Engineer: The target is a putative PIN family toxin component of a toxin-antitoxin system from Betaproteobacteria: MTSLKRVIDTNILISAALSSQGAPAKLVQSALAQHRLVFSQATFDELRTRIYRPQFDRYISLEDRERLLRDFSACAIWVESGEPGQYCRDRDDDHFIEAALKAPAHCLVSGDKDLLEAPEVLGLRIVSVHQALDLLAND

The starting nanobody, numbered sequentially along its chain, is: EVQLVESGGGLVQPGRSLTLSCAASGSTHSGGAMGWYRQAPGKQRELVAAIMNKLIVYADSVKGRFTISRDNAKNSIYLQMNSLRPEDTALYYCARPNYGEFGSFYWGQGTQVTVSS

Computed backbone of the complex, before any changes:
């Protein structure tokens, strides 16, 4: 049975925090509850930096952001950050690919069209939220 | 040291209801993640329902029949199990993350639910 570990990009994690009813929320909560979500320090730092941006002040209280980060960090599988290779045009995404390769993860979940259309990187599957939910349903 | 104590299990007929309770004691964070898991004989432990702040997830097999809820003041979660089926027979565990050691969880000893004619 292959590993079901996942790296999930930051925008999907934030979408889950903004709305408890959508596909991102279902995916993220299932991954956390089943101990399948992967972070490195680099990917977690991106989440922390982005979720405190003022644009979310109207939607997520400071207390809820702190709880979310505490629970995400406690429930996740952690891998070491290293010097990532150059995997794609957007260097910010290299941290997600690195974390997925180090876990190793079954997939990297992204809404980024460039990542979804990129050639397979060292056997890593890059899938959309809905594709990731289909994989969970077959588990 | 966190301790989790489940209660409310028992033997019931199909179609009936049970409510499970899990009380967490020790140094825990209010509103922190907690969940219900179950293990039937010969099967792997599986998620039933989990709650993290406002995020709630249910296993597909129990959605619409089971409801997770929490009382933060009592550091407790509950599982209302309606329309019970024989396949719901399992040892039900409560769990929460160990905030002192990431990737580690505290588990209760479990409470048995048996659904049989």
């Amino acid at each position: 049975m292959t590993s079901l570990k996942r790296v999930i990009d930051t925008n999907i994690l934030i979408s889950a925090a903004l709305s408890s009813q959508g596909a991102p929320a279902k995916l993220v909560q299932s991954a956390l509850a089943q101990h399948r979500l992967v972070f490195s320090q680099a990917t977690f730092d991106e989440l922390r930096t982005r979720i405190y941006r003022p644009q979310f002040d109207r939607y997520i209280s400071l207390e809820d952001r702190e709880r979310l980060l505490r629970d995400f960090s406690a429930c996740a599988i952690w891998v070491e950050s290293g010097e990532p290779g150059q995997y794609c045009r957007d260097r910010d995404d290299d941290h997600f690919i690195e974390a997925a390769l180090k876990a190793p993860a079954h997939c990297l979940v992204s809404g980024d069209k460039d990542l979804l259309e990129a050639p397979e990187v060292l056997g890593l599957r890059i899938v959309s939220v809905h594709q990731a939910l289909d994989l969970l349903a077959n588990d | 040291e966190v301790q989790l104590v489940e209660s409310g299990g028992g033997l019931v007929q199909p179609g009936r209801s049970l409510t499970l309770s899990c009380a967490a004691s020790g140094s825990t964070h209010s509103g922190g993640a907690m969940g219900w898991y179950r293990q039937a004989p010969g099967k792997q432990r599986e998620l039933v329902a989990a709650i993290m702040n406002k995020l709630i997830v249910y296993a597909d097999s129990v959605k619409g029949r089971f409801t997770i809820s929490r009382d933060n003041a009592k550091n407790s979660i509950y599982l209302q199990m309606n329309s019970l089926r024989p396949e719901d027979t399992a040892l039900y565990y409560c769990a929460r993350p160990n905030y002192g050691e990431f990737g580690s969880f505290y588990w209760g000893q479990g409470t048995q639910v048996t659904v049989s004619s």

How does it sit?

Analyst: It lies against a mostly helical surface. Its CDR2 places Met52 against target Leu32, Asp71 and Phe72, CDR3 covers the area around target Ala74 and Cys75, and CDR1 reaches target Arg70 and Asp71. All structures and outcomes here are computed, with no experimental confirmation. Each round is compared with the template, the best design so far.

Engineer: Does the H29D/F102Y variant retain less affinity than the template?

Analyst: Yes, far less is predicted. Binder His29 rests on target Arg70, and binder Phe102 on target Ser73, Ala74 and Trp78. The variant cannot be placed reliably, and neither swap can be singled out.

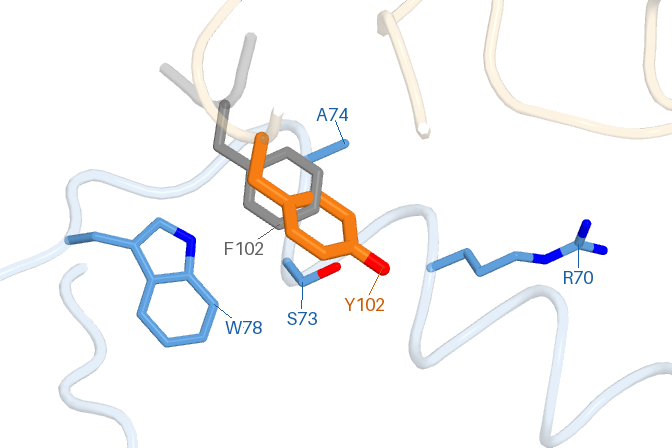
F102Y near target Ser73, Ala74 and Trp78, with the old side chain gray, the new one orange and target residues blue. These views use one predicted model apiece and draw its polar contacts as dashes; the text goes by what most predictions agree on, which may be fewer bonds.

Engineer: I'm tempted to drop M52I. Would that mean missing a better binder?

Analyst: No, predicted binding declines. Isoleucine branches near the backbone and may fit this setting less easily than flexible methionine, though its contacts are uncertain.

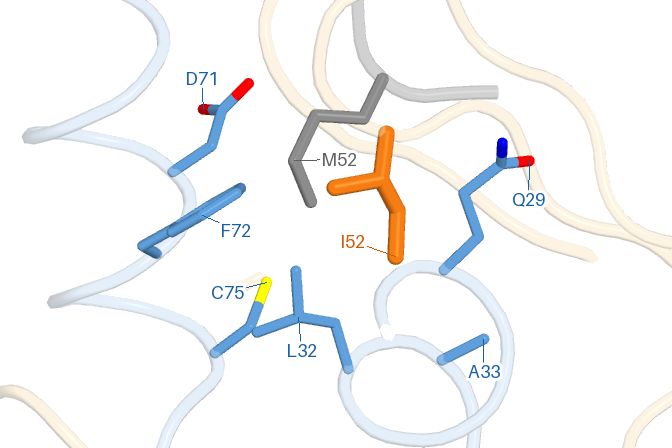
M52I among target Leu32, Asp71 and Phe72.

Engineer: Does M52T help or hurt?

Analyst: It hurts predicted binding badly, leaving no dependable pose. Threonine is shorter and more polar than methionine, probably a poor partner for target Leu32 and Phe72.

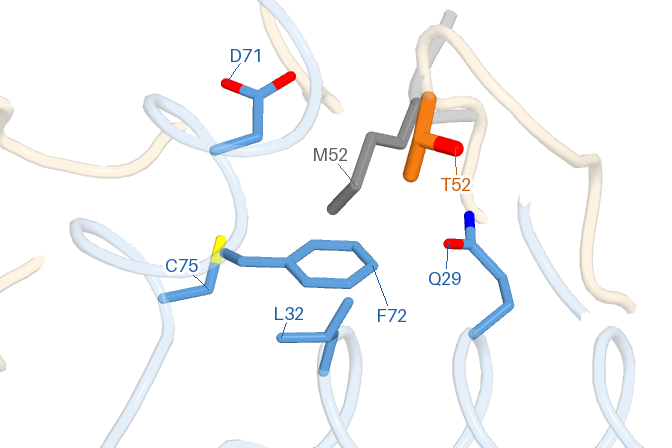
M52T laid onto the template's pose, near target Leu32 and Phe72.

Engineer: Were the binder to carry H29Y, how would it fare?

Analyst: Likely better, and this becomes the template. Tyrosine keeps histidine's contact with target Arg70, reaches target Arg67 and Asp71, and hydrogen-bonds to that aspartate. The longer ring and its hydroxyl seem to outweigh the loss of two backbone hydrogen bonds, from binder Ala33 to target Asp71 and binder Ala50 to target Gln29.

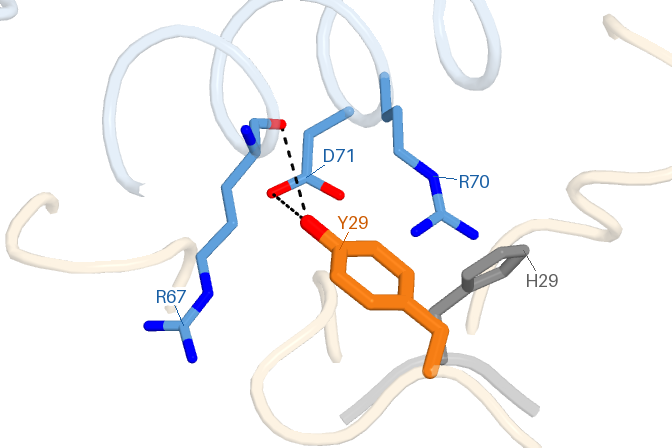
H29Y beside target Arg67, Arg70 and Asp71.

Engineer: Does S30D/F102G retain less affinity than this template?

Analyst: Yes, much less is expected. Binder Ser30 only grazes target Arg67, while binder Phe102 makes fuller contact. Glycine removes that ring and may loosen CDR3, but without a trustworthy pose the aspartate is suspect too.

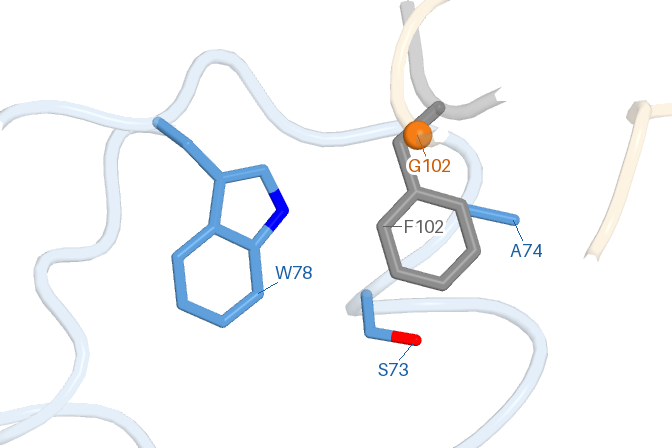
F102G beside target Ser73, Ala74 and Trp78.

Engineer: Would dropping A50Y/F102Y mean missing a better binder?

Analyst: No, modelled binding falls sharply. Binder Tyr50 presses on target Ala33, which alanine only brushes. Binder Tyr102 keeps phenylalanine's partners, but neighbouring Gly103 loses its backbone hydrogen bond to target Ala74. Added bulk at either position may shift the fit.

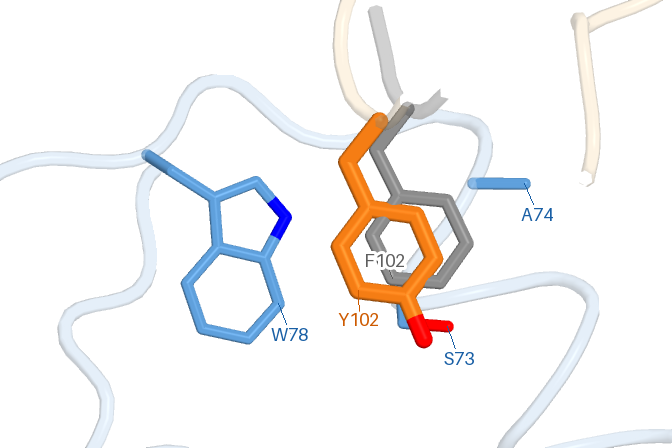
F102Y with target Ser73, Ala74 and Trp78.

Engineer: Does Y29N/L55H help or hurt?

Analyst: It hurts greatly in the prediction, and the pose is unresolved. Asparagine may be too short to replace tyrosine at target Asp71, while histidine brings polarity where binder Leu55 meets target Ser20 and Gln29.

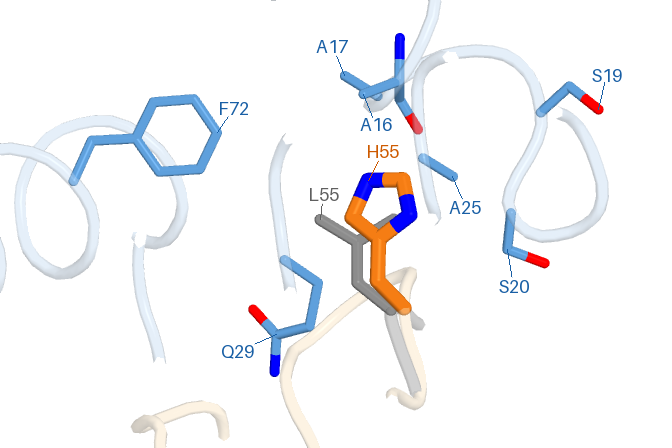
L55H overlaid on the template's pose, near target Ser20 and Gln29.

Engineer: How would a binder carrying Y29R/M52L fare?

Analyst: Likely far worse, with no reliable placement. The new arginine could repel target Arg67 and Arg70, and leucine may not reproduce methionine's fit against target Leu32 and Phe72.

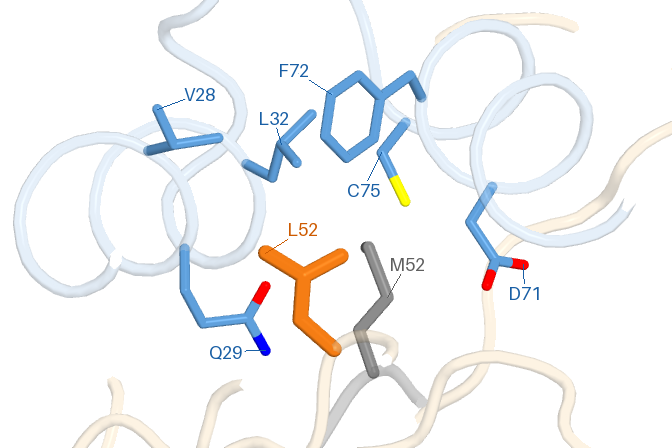
M52L laid onto the template's pose, among target Leu32, Phe72 and Cys75.

Engineer: Does Y29F/A33D retain less affinity?

Analyst: Yes, far less is predicted. Phenylalanine lacks tyrosine's hydroxyl for bonding to target Asp71, and replacing binder Ala33 with aspartate puts a like charge near that same residue. Either could matter, but the new contacts are unknown.

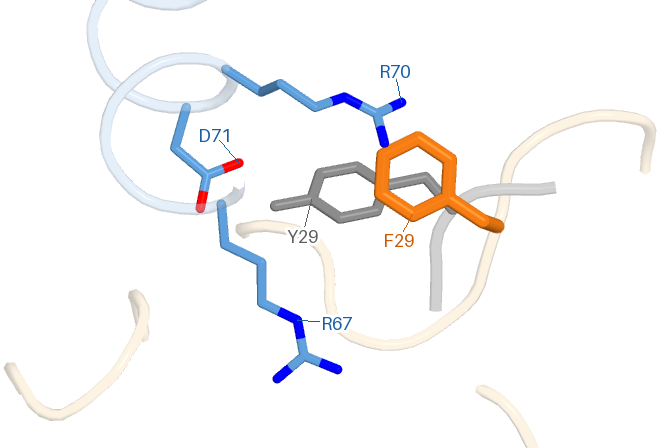
Y29F superimposed on the template's pose, beside target Arg67, Arg70 and Asp71.

Engineer: If I drop A33I, do I miss a better binder?

Analyst: No, computed binding drops steeply. Binder Ala33 lightly touches target Asp71 and Cys75. Isoleucine gives no convincing pose, perhaps because there is little room here.

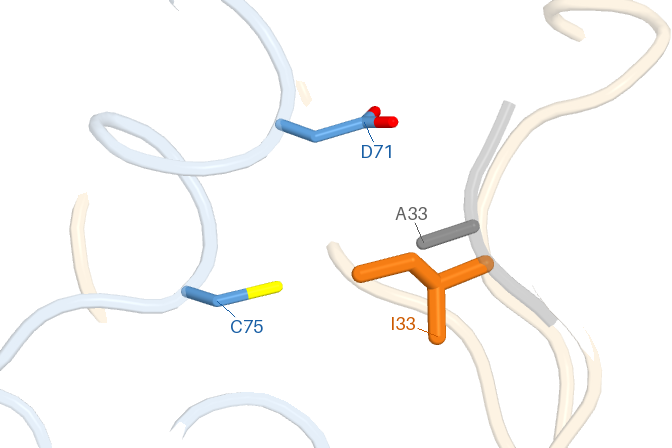
A33I next to target Asp71 and Cys75.

Engineer: Does L55V/Y99R help or hurt?

Analyst: It hurts predicted binding severely. Binder Tyr99 lies against target Arg70, Asp71 and Ala74, hydrogen-bonding to the aspartate. Arginine trades that ring for a charge, and valine shortens the reach toward target Ser20 and Gln29. With the pose uncertain, both are plausible causes.

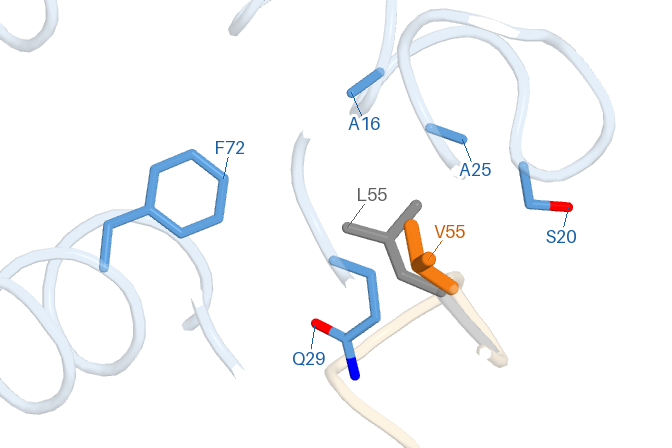
L55V overlaid on the template's pose, near target Ser20 and Gln29.

Engineer: Were the binder to carry Y29F/V57T, how would it compare?

Analyst: Likely worse. Phenylalanine keeps target Arg67 and Arg70 but loses Asp71, hydrogen bond included. Threonine keeps target Gln29 but loses Ser30, and binder Leu47 leaves target Gln34. Binder Ala33 regains its bond to target Asp71, apparently without making up the difference.

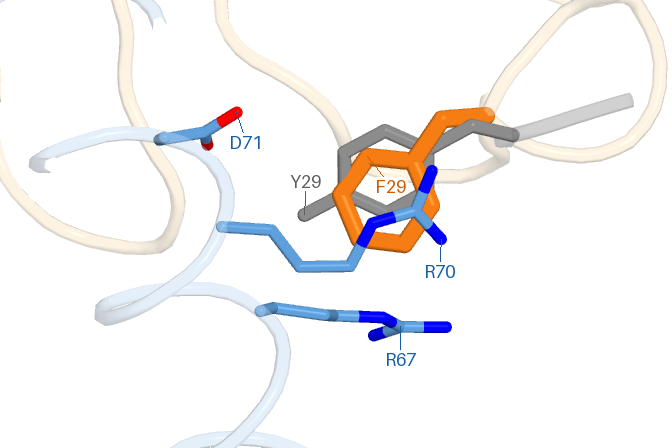
Y29F with target Arg67, Arg70 and Asp71.

Engineer: Does M52I/F102P retain less affinity than the template?

Analyst: No, it is predicted to hold more, and both swaps carry forward. Binder Ile52 keeps target Leu32, exchanges target Asp71 and Phe72 for Ala33 and Cys75, and bonds through its backbone to target Gln29. Binder Asn53 gains packing and a backbone hydrogen bond at target Asp71, while binder Tyr99 loses its packing there.

Proline only skims phenylalanine's former partners, but may stiffen CDR3. Since M52I alone ranks worse on the starting design, its value seems to depend on its surroundings, and neither swap earns sole credit.

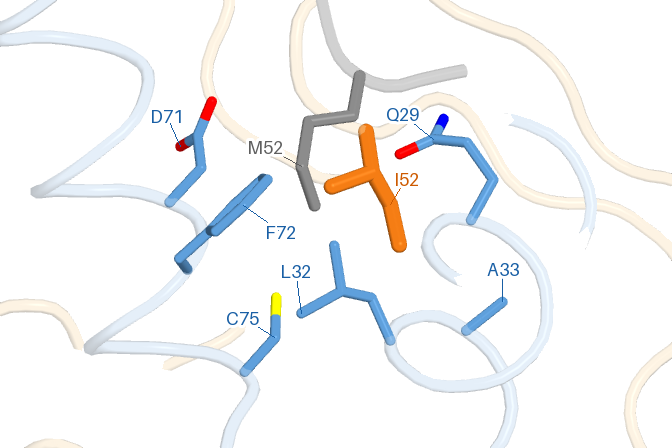
M52I among target Gln29, Leu32, Ala33 and Cys75.

Engineer: I'm tempted to drop N53Y/V57S. Would I miss a better binder?

Analyst: Yes, keep it as the template; predicted binding improves. Binder Tyr53 retains asparagine's contact with target Leu68 and backbone bond to Asp71, and extends to target Ala17, Asp64 and Arg67. Binder Ser57 settles against target Gln29, which valine by now only grazes, and binder Leu55 gains target Phe72.

One like-charge pairing disappears, binder Lys63 with target Lys26, and another appears, binder Arg70 with target Arg67. The broader packing plausibly explains the gain.

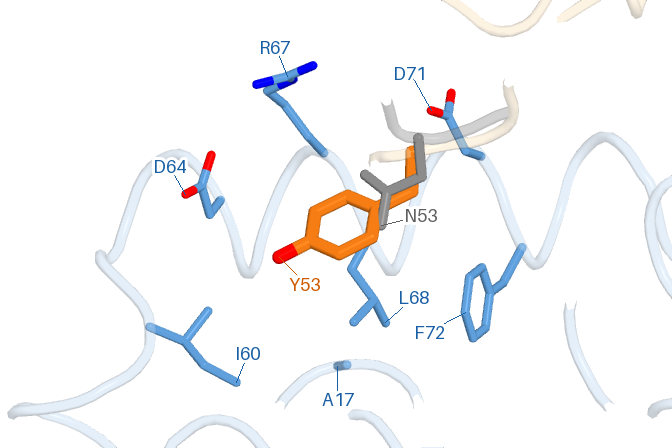
N53Y among target Ala17, Asp64, Arg67 and Leu68.

Engineer: Does G32K/L55F help or hurt?

Analyst: Neither; predicted binding is about the same, so the template stays. Binder Phe55 adds target Ala16 and Leu32, while binder Lys32 finds no lasting partner. Binder Tyr29 loses target Arg70 and its bond to Asp71, and binder Tyr53 loses target Ala17, so gains and losses may cancel.

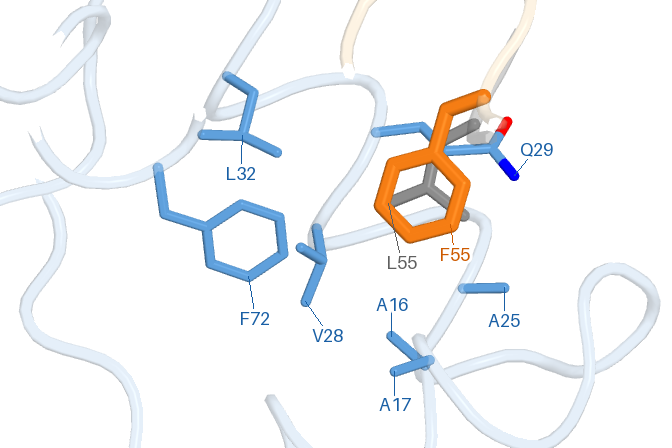
L55F among target Ala16, Gln29, Leu32 and Phe72.

Engineer: How would the binder fare with Y29F/Y53V?

Analyst: Likely far worse. Phenylalanine again gives up target Asp71. Valine keeps the backbone bond there and packs against target Asp71 and Phe72, but no longer reaches target Ala17 or Asp64. Losing either tyrosine could contribute.

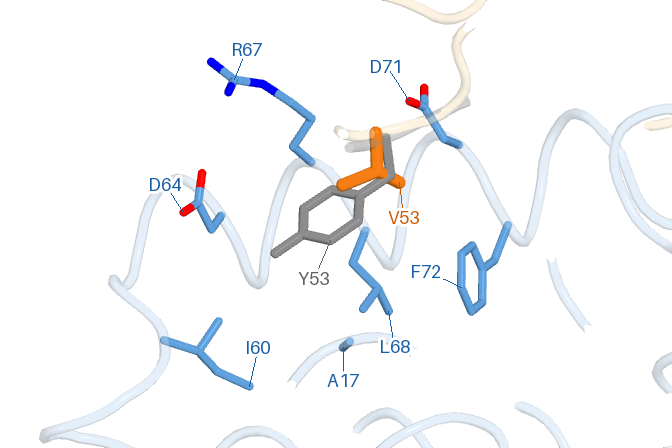
Y53V near target Arg67, Leu68, Asp71 and Phe72.

Engineer: Does S57V retain less affinity?

Analyst: Yes, less is predicted, which supports serine in its own right. Both side chains touch target Gln29, so the contacts do not explain the difference.

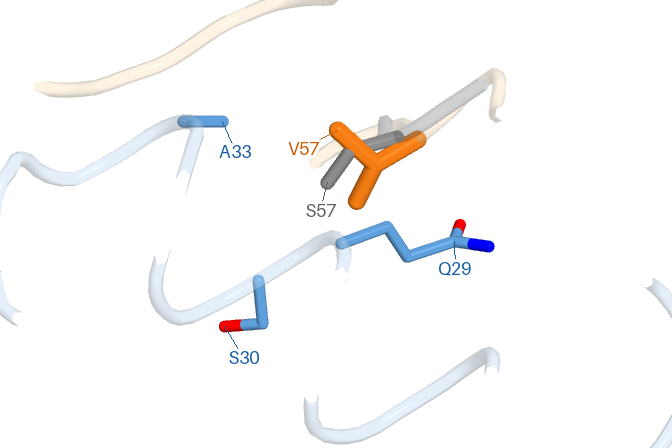
S57V beside target Gln29, Ser30 and Ala33.

Engineer: Would leaving out I52F/Y53V cost me a better binder?

Analyst: No, expected binding declines sharply. Phenylalanine loses target Cys75, and valine loses target Ala17 and Leu68. Binder Tyr29 gives up its bond to target Asp71 as binder Ala33 gains one, and binder Leu55 leaves target Phe72. Redistributing bulk within CDR2 may unsettle its neighbours.

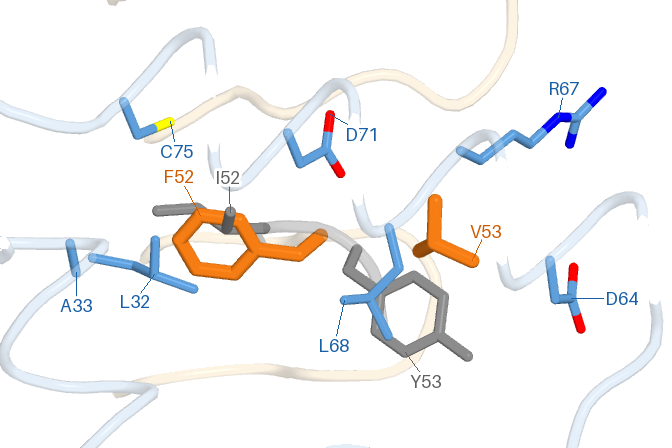
I52F/Y53V with target Leu32, Ala33, Asp64 and Arg67.

Engineer: Which design comes out best overall?

Analyst: The one carrying H29Y/M52I/N53Y/V57S/F102P, with a confidently modelled interface and far better predicted binding than the start: EVQLVESGGGLVQPGRSLTLSCAASGSTYSGGAMGWYRQAPGKQRELVAAIIYKLISYADSVKGRFTISRDNAKNSIYLQMNSLRPEDTALYYCARPNYGEPGSFYWGQGTQVTVSS

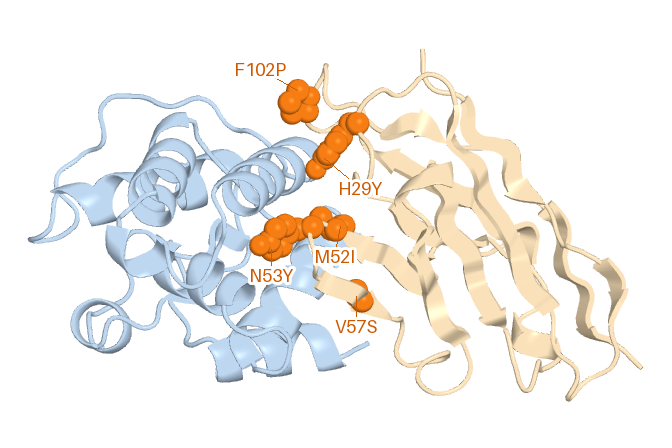
The final complex, target pale blue and binder pale orange, with side chains that differ from the start as orange spheres.

Engineer: What does this target want from a binder?

Analyst: The predictions favor tyrosines at binder positions 29, 53 and 99, lying along the helix that carries target Asp71. All three hydrogen-bond to that residue, Tyr53 through its backbone. They also favor a well-fitting hydrophobic side chain at binder position 52 against target Leu32, best as isoleucine together with Pro102, and serine over valine at binder position 57. Binder position 55 suits leucine and appears to tolerate phenylalanine.

Supporting contacts, never varied, include binder Lys54's salt bridge to target Asp64, binder Gly103's backbone bond to target Ala74, and binder Pro97 and Phe105 against target Cys75.

On the binder, the predictions argue against a bulky residue such as isoleucine at 33 and against threonine at 52. With less certainty, because the swaps come paired, they also discourage replacing any of the three tyrosines, adding acidic residues to CDR1, or putting glycine or tyrosine at 102.